A lone tryptophan, set in a helix among several arginines and lysines, marked the site on the bacterial antitoxin HicB against which an antibody Fv was designed. All structures and binding changes described here were predictions of a computational model, not experimental observations.

Target sequence: MNIAYSYTVEPQPEGGYLVQFVDLEEAFTEGETLEQAAFLAAEVLTGVLALRLERGEDVPPPSPAEGRPVAVPDAPVQAALLVRFAQQGKPLSELARAMGTSWPAAQRLTRPGNPTLKQLERAAAALGKRLVLALE

Starting design: VH: QVQLVQSGAEVKKPGASVKVSCKASGYTFTDSINEWVRQAPRQGLEWMGEIEPKYGDTRLNQKFKDRVTMTRDTSTSTVYMELSSLRSEDTAVYYCARYELPLLMLYWGQGTLVTVSS VL: DIVMTQTPLSLSVTPGQPASISCRSSQSLDDDDGDIELYWYLHKPGQPPQLLIYELSKRASGVPDRFSGSGSGTDFTLKISRVEAEDVGVYYCMQTGAEQATFGGGTKVEIK

A model of the two together, with the target as the first chain:
């Protein structure tokens, strides 16, 4: 699964560009240039997703981009979402048991944080997945 | 603001059952872990178990075998702990608690005194 | 079950002096990939327990830096660098893992 969220970019009558994320109502920003708008889109995406995850709120998976530009959240948010989306339909107790860890420790992997690569790989295996790392 | 409000004190006879409730507010109830801990008079803390409200899955202290049941009602944001076949040594204050992340503060209910006497 | 043994049973401390509480587990709590799941709680009279230290050495929100946790294997320590009147209560270590959580027996801290 690829953690990339699409957004619309609309020129404004007074100058600048309005960014609105398709899947996240509260995720919007604006920039003076297209380049700045893309940069601020990634920042607001990270902040909105991090806040939802910390509050235990629902996070929808990315809808198809359909030609729109995409932004990627920072790595702690990506890691948390990968675990959370892979866990859907499974109890936390199942993840914790398969990892050989406590329920709170397993839950922390569904929140933004800085797990080790081995912890993340262990979580992926417990969820019946394989962790694949890519630089783009 | 996270709050955990427990049901009131109970007096029970040996052999009866007690069901303690813990109503949660101020967070997403179904994306959480709830714990139960008790303390008998002049004794230490004793872990009773935990529940994941989204799925109702539990992990229980084996000391209690089949005497303890933990359930939840997602429509009222409430978790329950029921202890059956009560004995005098079950007299204790029963606490519910929740882990709060990222602050990692465990929020506690006010406690529920259960007294078992003949 | 992992048995957690605390020493001393009680501790009487002059205000401003350090305190040290020991907790020993019946099995190693080491984890090659993750943090040691050892917790410290304070139970003050008339209040619910409060979390002080999680995952061996991490302070919970709002806990003063005079509290520190350390250890490895089966031996763990909570230190209070300067005990204050508000620190009175019973301190508990707790381990948790895949199977079942267990508390230590508690250490009562009093002011002389």
């Amino acid at each position: 699964m690829n953690i990339a969220y699409s957004y619309t970019v609309e020129p404004q009558p007074e100058g600048g560009y309005l960014v609105q994320f398709v899947d996240l109502e509260e995720a919007f920003t604006e920039g003076e240039t297209l380049e700045q708008a893309a940069f601020l889109a990634a920042e607001v995406l990270t902040g909105v997703l991090a806040l939802r995850l910390e509050r235990g709120e629902d996070v929808p998976p990315p809808s198809p981009a359909e030609g729109r530009p995409v932004a990627v959240p920072d790595a702690p948010v990506q890691a948390a979402l990968l675990v959370r989306f892979a866990q859907q339909g499974k109890p936390l107790s199942e993840l914790a048991r398969a990892m050989g860890t406590s329920w709170p420790a397993a839950q922390r992997l569904t929140r933004p944080g800085n797990p080790t690569l081995k912890q993340l790989e262990r979580a992926a295996a417990a969820l019946g997945k394989r962790l694949v790392l890519a630089l783009e | 603001q996270v709050q955990l409000v427990q049901s009131g004190a109970e007096v029970k006879k040996p052999g009866a059952s007690v069901k303690v409730s813990c109503k949660a507010s101020g967070y997403t109830f179904t994306d959480s872990i709830n714990e139960w801990v008790r303390q008998a008079p002049r004794q230490g803390l004793e872990w009773m178990g935990e529940i994941e409200p989204k799925y109702g899955d539990t992990r229980l202290n084996q000391k209690f075998k089949d005497r303890v049941t933990m359930t939840r009602d997602t429509s009222t944001s409430t978790v329950y702990m029921e202890l059956s076949s009560l004995r005098s040594e079950d007299t204790a204050v029963y606490y519910c608690a929740r882990y709060e992340l990222p602050l990692l503060m465990l929020y506690w209910g006010q406690g529920t005194l259960v007294t078992v006497s003949s | 079950d992992i048995v957690m043994t605390q020493t001393p049973l009680s501790l009487s401390v002059t205000p401003g002096q350090p305190a040290s509480i020991s907790c020993r587990s019946s099995q190693s709590l080491d984890d090659d990939d993750g943090d040691i799941e050892l917790y410290w709680y304070l139970h003050k009279p008339g209040q619910p327990p409060q979390l002080l230290i999680y995952e061996l050495s991490k302070r919970a929100s709002g806990v003063p830096d005079r509290f520190s946790g350390s250890g490895s294997g089966t031996d763990f320590t909570l230190k209070i660098s300067r005990v204050e009147a508000e620190d009175v209560g019973v301190y508990y270590c707790m381990q948790t893992g895949a199977e079942q959580a267990t508390f230590g027996g508690g250490t009562k801290v009093e002011i002389k």

Antibody residues carry the label HC (heavy chain) or LC (light chain) and are numbered sequentially along each chain; unlabelled residues belong to the target. At the outset, HC loops surrounded target W103, P104 and L92, while acidic LC residues paired with R108 and R122. Each trial was compared with the reference, the best design up to that point.

Trial 1 combined D to E at position 31 of HC with D to T at position 33 of LC, and predicted affinity was essentially unchanged. In CDR-H1, the longer acid stayed against G56 but exchanged a salt bridge to R111 for a backbone hydrogen bond to Q107. In CDR-L1, threonine preserved the contacts with T116, K118, Q119 and R122, minus the salt bridge to R122. New contacts may have offset the lost ion pairs. Neither edit was kept.

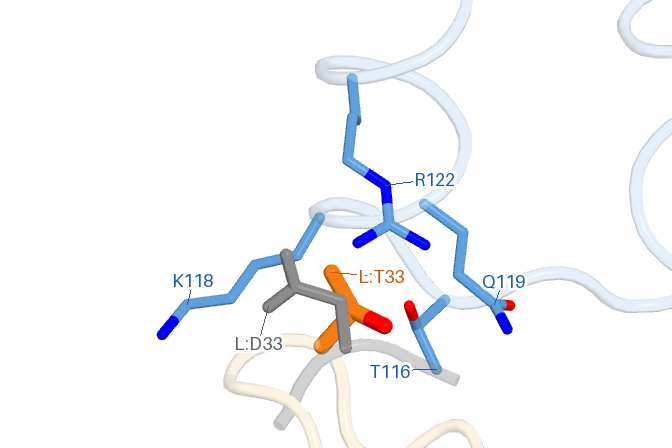
LC D to T at position 33 is shown near T116, K118, Q119 and R122, with the old side chain gray, the new one orange and target residues blue. Throughout, dashed lines are the polar contacts of just the one model drawn; the text counts only contacts that most of the models share.

Trial 2 made two LC edits, D to Q at position 33 and T to N at position 96, and ranked lower. LC D33 had lain against K118, Q119 and R122, and LC T96 against S102. The variant could not be placed reliably on the target, so its contacts offered no explanation, and it was discarded.

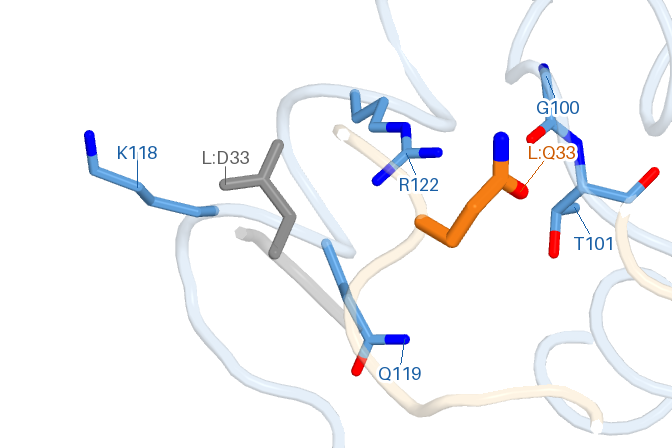
LC D to Q at position 33 is overlaid on the earlier pose, near target K118, Q119 and R122.

In trial 3, P to G at position 102 of HC was predicted to strengthen binding. This CDR-H3 proline had only grazed E54, and glycine made no lasting contact, although HC D57 gained a hydrogen bond to the backbone of S93. Proline restricts the backbone whereas glycine frees it, so the loop may have settled with less strain. The variant became the reference.

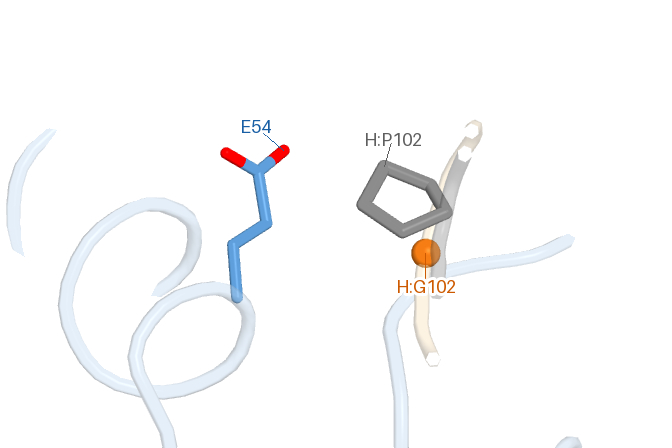
HC P to G at position 102 is shown beside target E54.

Trial 4, D to G at position 31 of HC, gave a higher predicted affinity. In the current reference, the aspartate had touched G56 and formed salt bridges with R84 and R111. Glycine retained only the backbone hydrogen bond to R111, while HC K54 gained a salt bridge to D58. Burying a charge means stripping away its water, and the aspartate's ion pairs perhaps did not repay that cost. The edit was carried forward.

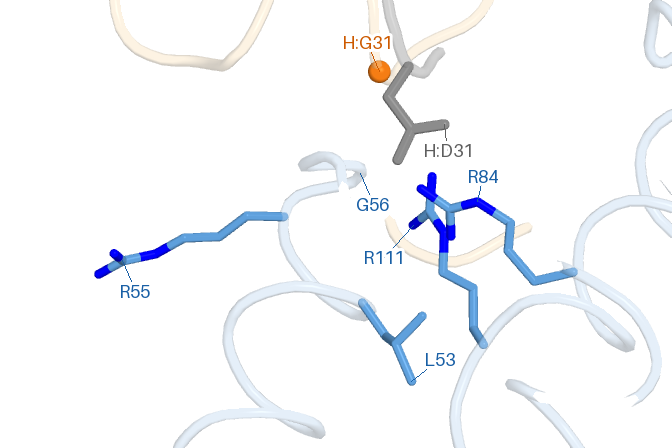
HC D to G at position 31 appears with target G56, R84 and R111.

Trial 5 paired D to Q at position 35 with G to Y at position 97, both in LC, and was predicted to weaken binding. LC Q35 lost a faint contact with Q119, and LC Y97 merely brushed T101 and S102, as glycine had. Next door, LC A98 came away from G100 and T101. The bulky ring may have displaced CDR-L3, but the two edits were not separated. Both were dropped.

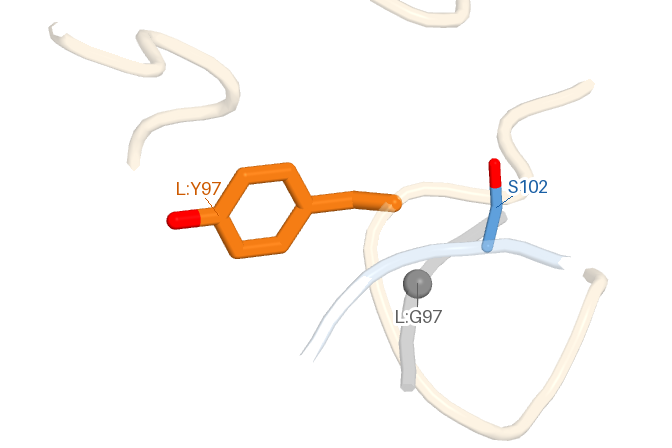
LC G to Y at position 97 is shown beside target S102.

With Y to R at position 99 of HC, trial 6 ranked far lower and was rejected. The CDR-H3 tyrosine had rested on P104 and Q107, whereas the arginine variant had no dependable pose. A positive charge was plausibly a poor match for a nonpolar proline ring on a helix that also carried R108 and R111.

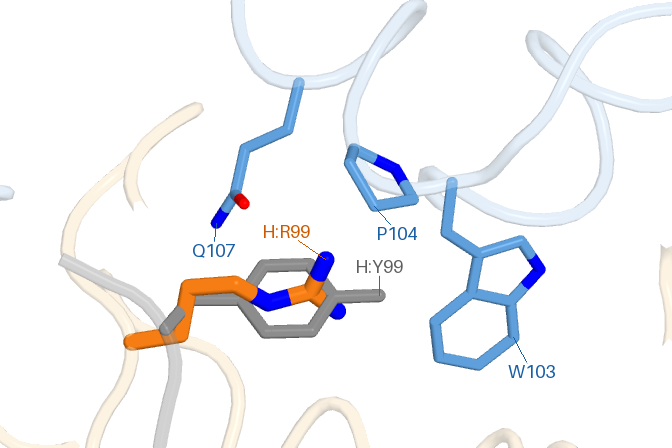
HC Y to R at position 99 appears with target W103, P104 and Q107.

Trial 7 introduced S to F at position 32 and L to P at position 101, both in HC, and the pair was predicted to be advantageous. The CDR-H1 serine had scarcely reached Q107, but phenylalanine lay against R55 and G56. In CDR-H3, leucine's contact with E54 gave way to proline packing against Q107, R108 and R111. HC G31 also gained a backbone hydrogen bond to Q107. Broader packing probably helped, since even arginine offers nonpolar surface along its stem. Both edits entered the reference, their separate contributions unknown.

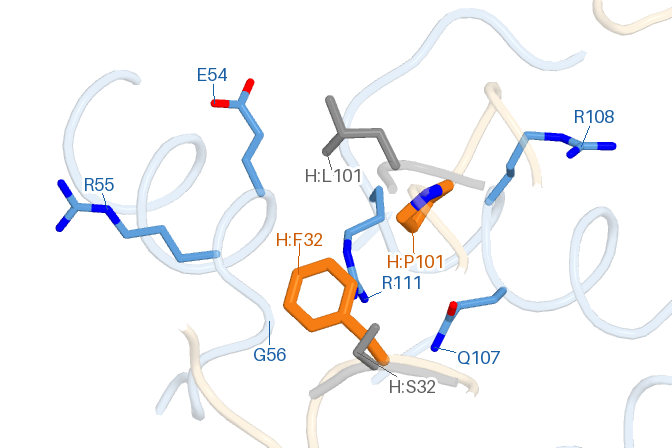
HC S to F at position 32 and L to P at position 101 appear with target E54, R55, G56, Q107, R108 and R111.

In trial 8, D to I at position 35 of LC lowered predicted affinity. The aspartate had held no stable contact, and isoleucine only skimmed R108. The losses lay elsewhere, including the salt bridge from LC D31 to R122 and the contact of LC A98 with G100, which suggested an indirect effect on how the loops sat. The aspartate stayed.

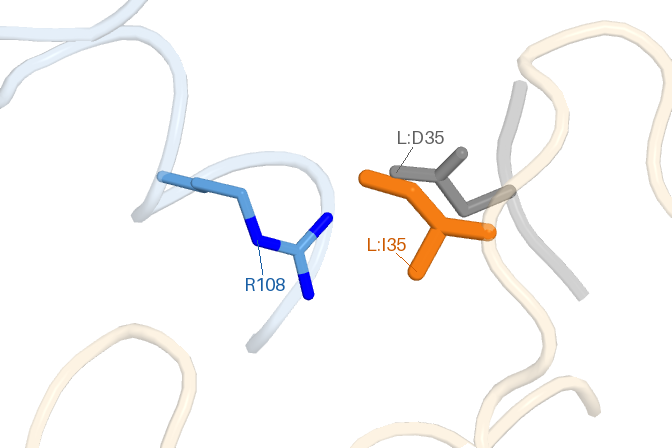
LC D to I at position 35 is shown beside target R108.

Trial 9 combined HC E to Y at position 50, HC D to I at position 57 and LC G to N at position 97, and was predicted to be severely damaging. HC Y50 still met W103, and LC N97 remained peripheral. HC I57 kept P91 but lost the aspartate's packing against S93 and W103 and its hydrogen bonds to S93, which a hydrocarbon side chain cannot make. HC E52 also left W103. Disruption of CDR-H2 was a likely cause, though no single edit could be blamed, and none was kept.

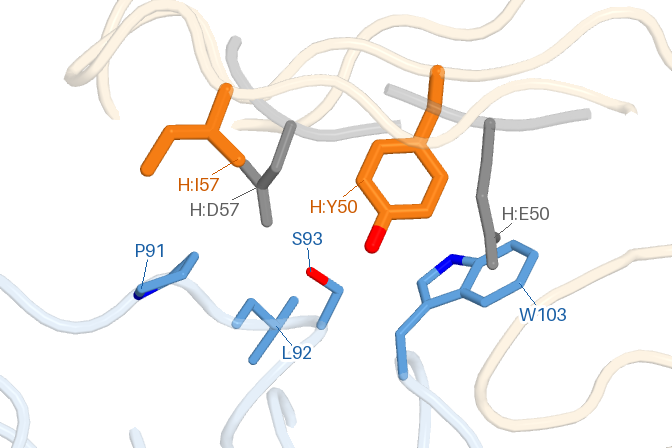
HC E to Y at position 50 and D to I at position 57 appear with target P91, L92, S93 and W103.

Trial 10 made the edits HC I to N at position 33, HC E to M at position 52 and LC Y to W at position 39; predicted affinity was far lower. HC I33 and HC E52 had both pressed against L92 and W103, the glutamate also hydrogen bonding to the L92 backbone, while LC Y39 had hardly touched R108. No trustworthy pose emerged, so lost nonpolar packing and hydrogen bonding were only possible explanations. The reference stood.

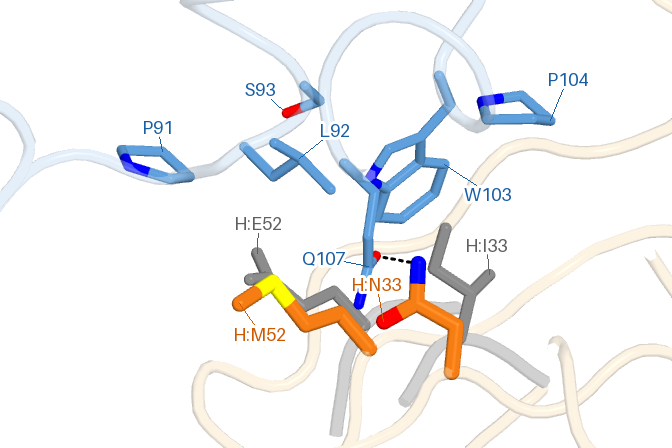
HC I to N at position 33 and E to M at position 52 appear with target L92, W103 and Q107.

Trial 11, E to Y at position 37 of LC, ranked lower. The CDR-L1 glutamate had formed a salt bridge with R108, whereas tyrosine leaned on A105. LC D35 took over the pairing with R108, but HC G31, HC F32 and LC A98 each lost a contact. An acid apparently suited this basic patch better than a large ring, and it was retained.

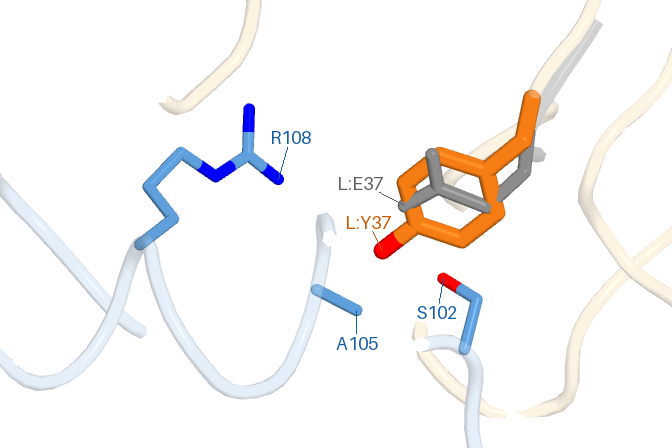
LC E to Y at position 37 is shown with target S102, A105 and R108.

Trial 12 brought together HC Y to H at position 55, HC Y to L at position 99 and LC Q to S at position 100, and ranked higher. Histidine preserved the packing against K90 and P91 and formed a hydrogen bond to the G89 backbone. Leucine still covered P104, suggesting that nonpolar surface sufficed there without an aromatic ring. LC position 100 made no persistent contact in either form. Elsewhere, HC G102 gained a backbone-to-backbone hydrogen bond with P104 and LC D35 paired with R108, although HC F32 and HC D57 shed some contacts. The edits were adopted together, with no way to divide the credit.

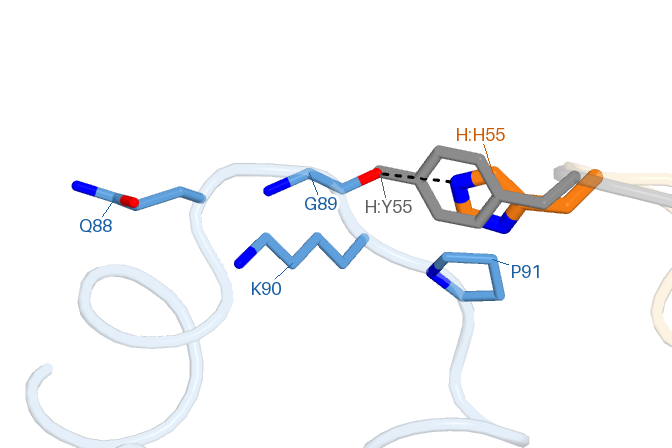
HC Y to H at position 55 appears with target G89, K90 and P91.

Trial 13 repeated D to I at position 35 of LC on the new reference, where it was predicted to be tolerated, with no clear change. The salt bridge to R108 gave way to a glancing contact with Q119. The contacts did not explain why removing an ion pair here cost less than removing the unpaired aspartate in trial 8, but the same edit evidently depended on its background. It was not adopted.

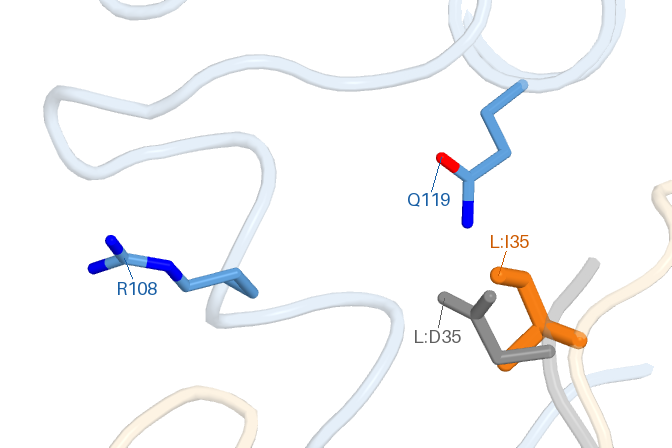
LC D to I at position 35 is shown with target R108 and Q119.

In trial 14, E to R at position 100 of HC was predicted to weaken binding greatly. The glutamate had only brushed P104, and arginine found no steady partner. However, the hydrogen bond from HC G102 to P104 and the salt bridge from LC D35 to R108 disappeared. Reversing the charge may have reshaped CDR-H3 or reduced attraction to the basic site. The glutamate remained.

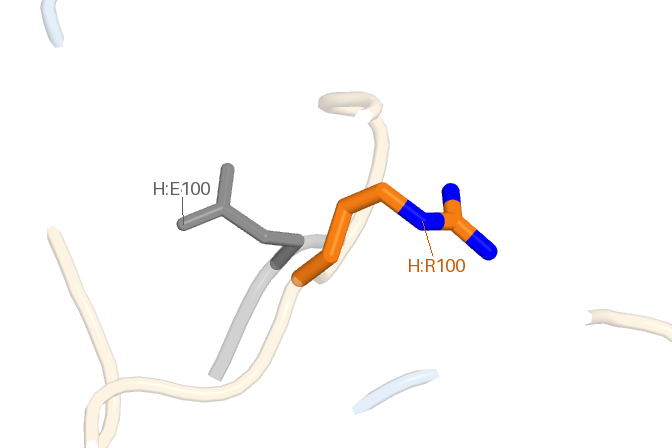
HC E to R at position 100 is shown, with no target residue close enough to be drawn.

Trial 15, G to D at position 97 of LC, left predicted affinity about level. Both residues lightly touched T101 and S102, so this edge of CDR-L3 seemed to accommodate a small acid without profiting from it. Glycine was kept.

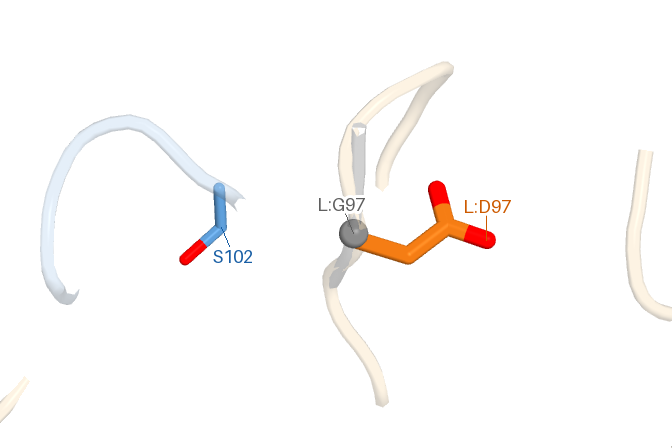
LC G to D at position 97 is shown beside target S102.

Trial 16, T to A at position 58 of HC, ranked about the same as the reference and did not replace it. Contact with W103 was marginal before and after, suggesting that the threonine's hydroxyl and methyl groups contributed little.

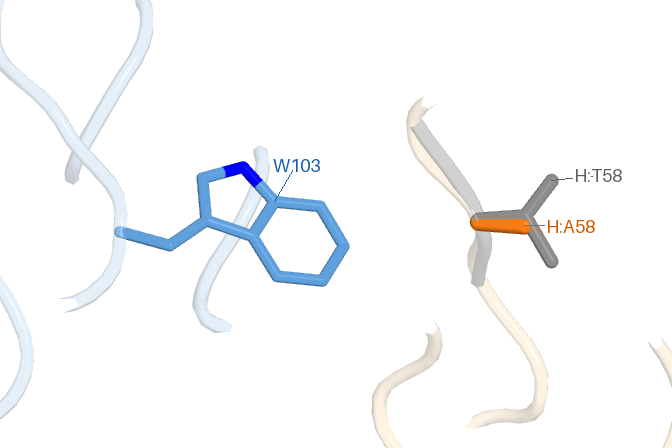
HC T to A at position 58 is shown beside target W103.

The best design overall came from trial 12 and ranked far higher than the start. Its new residues were HC G31, HC F32, HC H55, HC L99, HC P101, HC G102 and LC S100.

Final design: VH: QVQLVQSGAEVKKPGASVKVSCKASGYTFTGFINEWVRQAPRQGLEWMGEIEPKHGDTRLNQKFKDRVTMTRDTSTSTVYMELSSLRSEDTAVYYCARLEPGLLMLYWGQGTLVTVSS VL: DIVMTQTPLSLSVTPGQPASISCRSSQSLDDDDGDIELYWYLHKPGQPPQLLIYELSKRASGVPDRFSGSGSGTDFTLKISRVEAEDVGVYYCMQTGAESATFGGGTKVEIK

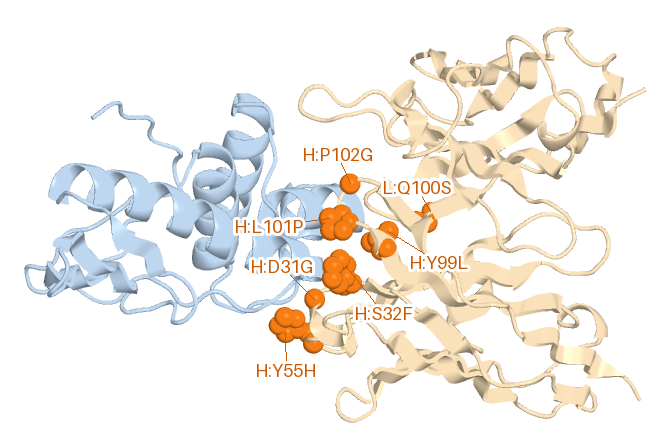
The whole final complex is shown with the target pale blue, the binder pale orange and the side chains that differ from the start as orange spheres.

The predictions favored a binder that enclosed the nonpolar patch of L92, W103 and P104, with hydrophobic side chains at HC 33 and 99 and further packing from HC E50, HC E52 and HC R59. Beside it, they favored hydrogen bonding groups, with HC H55, HC E52 and HC D57 reaching G89, L92 and S93, respectively. Glycine was individually preferred at HC 31 and 102, and the rings of HC F32 and HC P101 as a pair. Acids at LC 31, 37 and 55 complemented the basic surface around R108 and R122, although not every salt bridge was needed. The computed rankings argued against arginine at HC 99 or 100 and tyrosine at LC 37 and, less certainly because the edits came in groups, against making HC 33 polar or HC 52 and 57 nonpolar.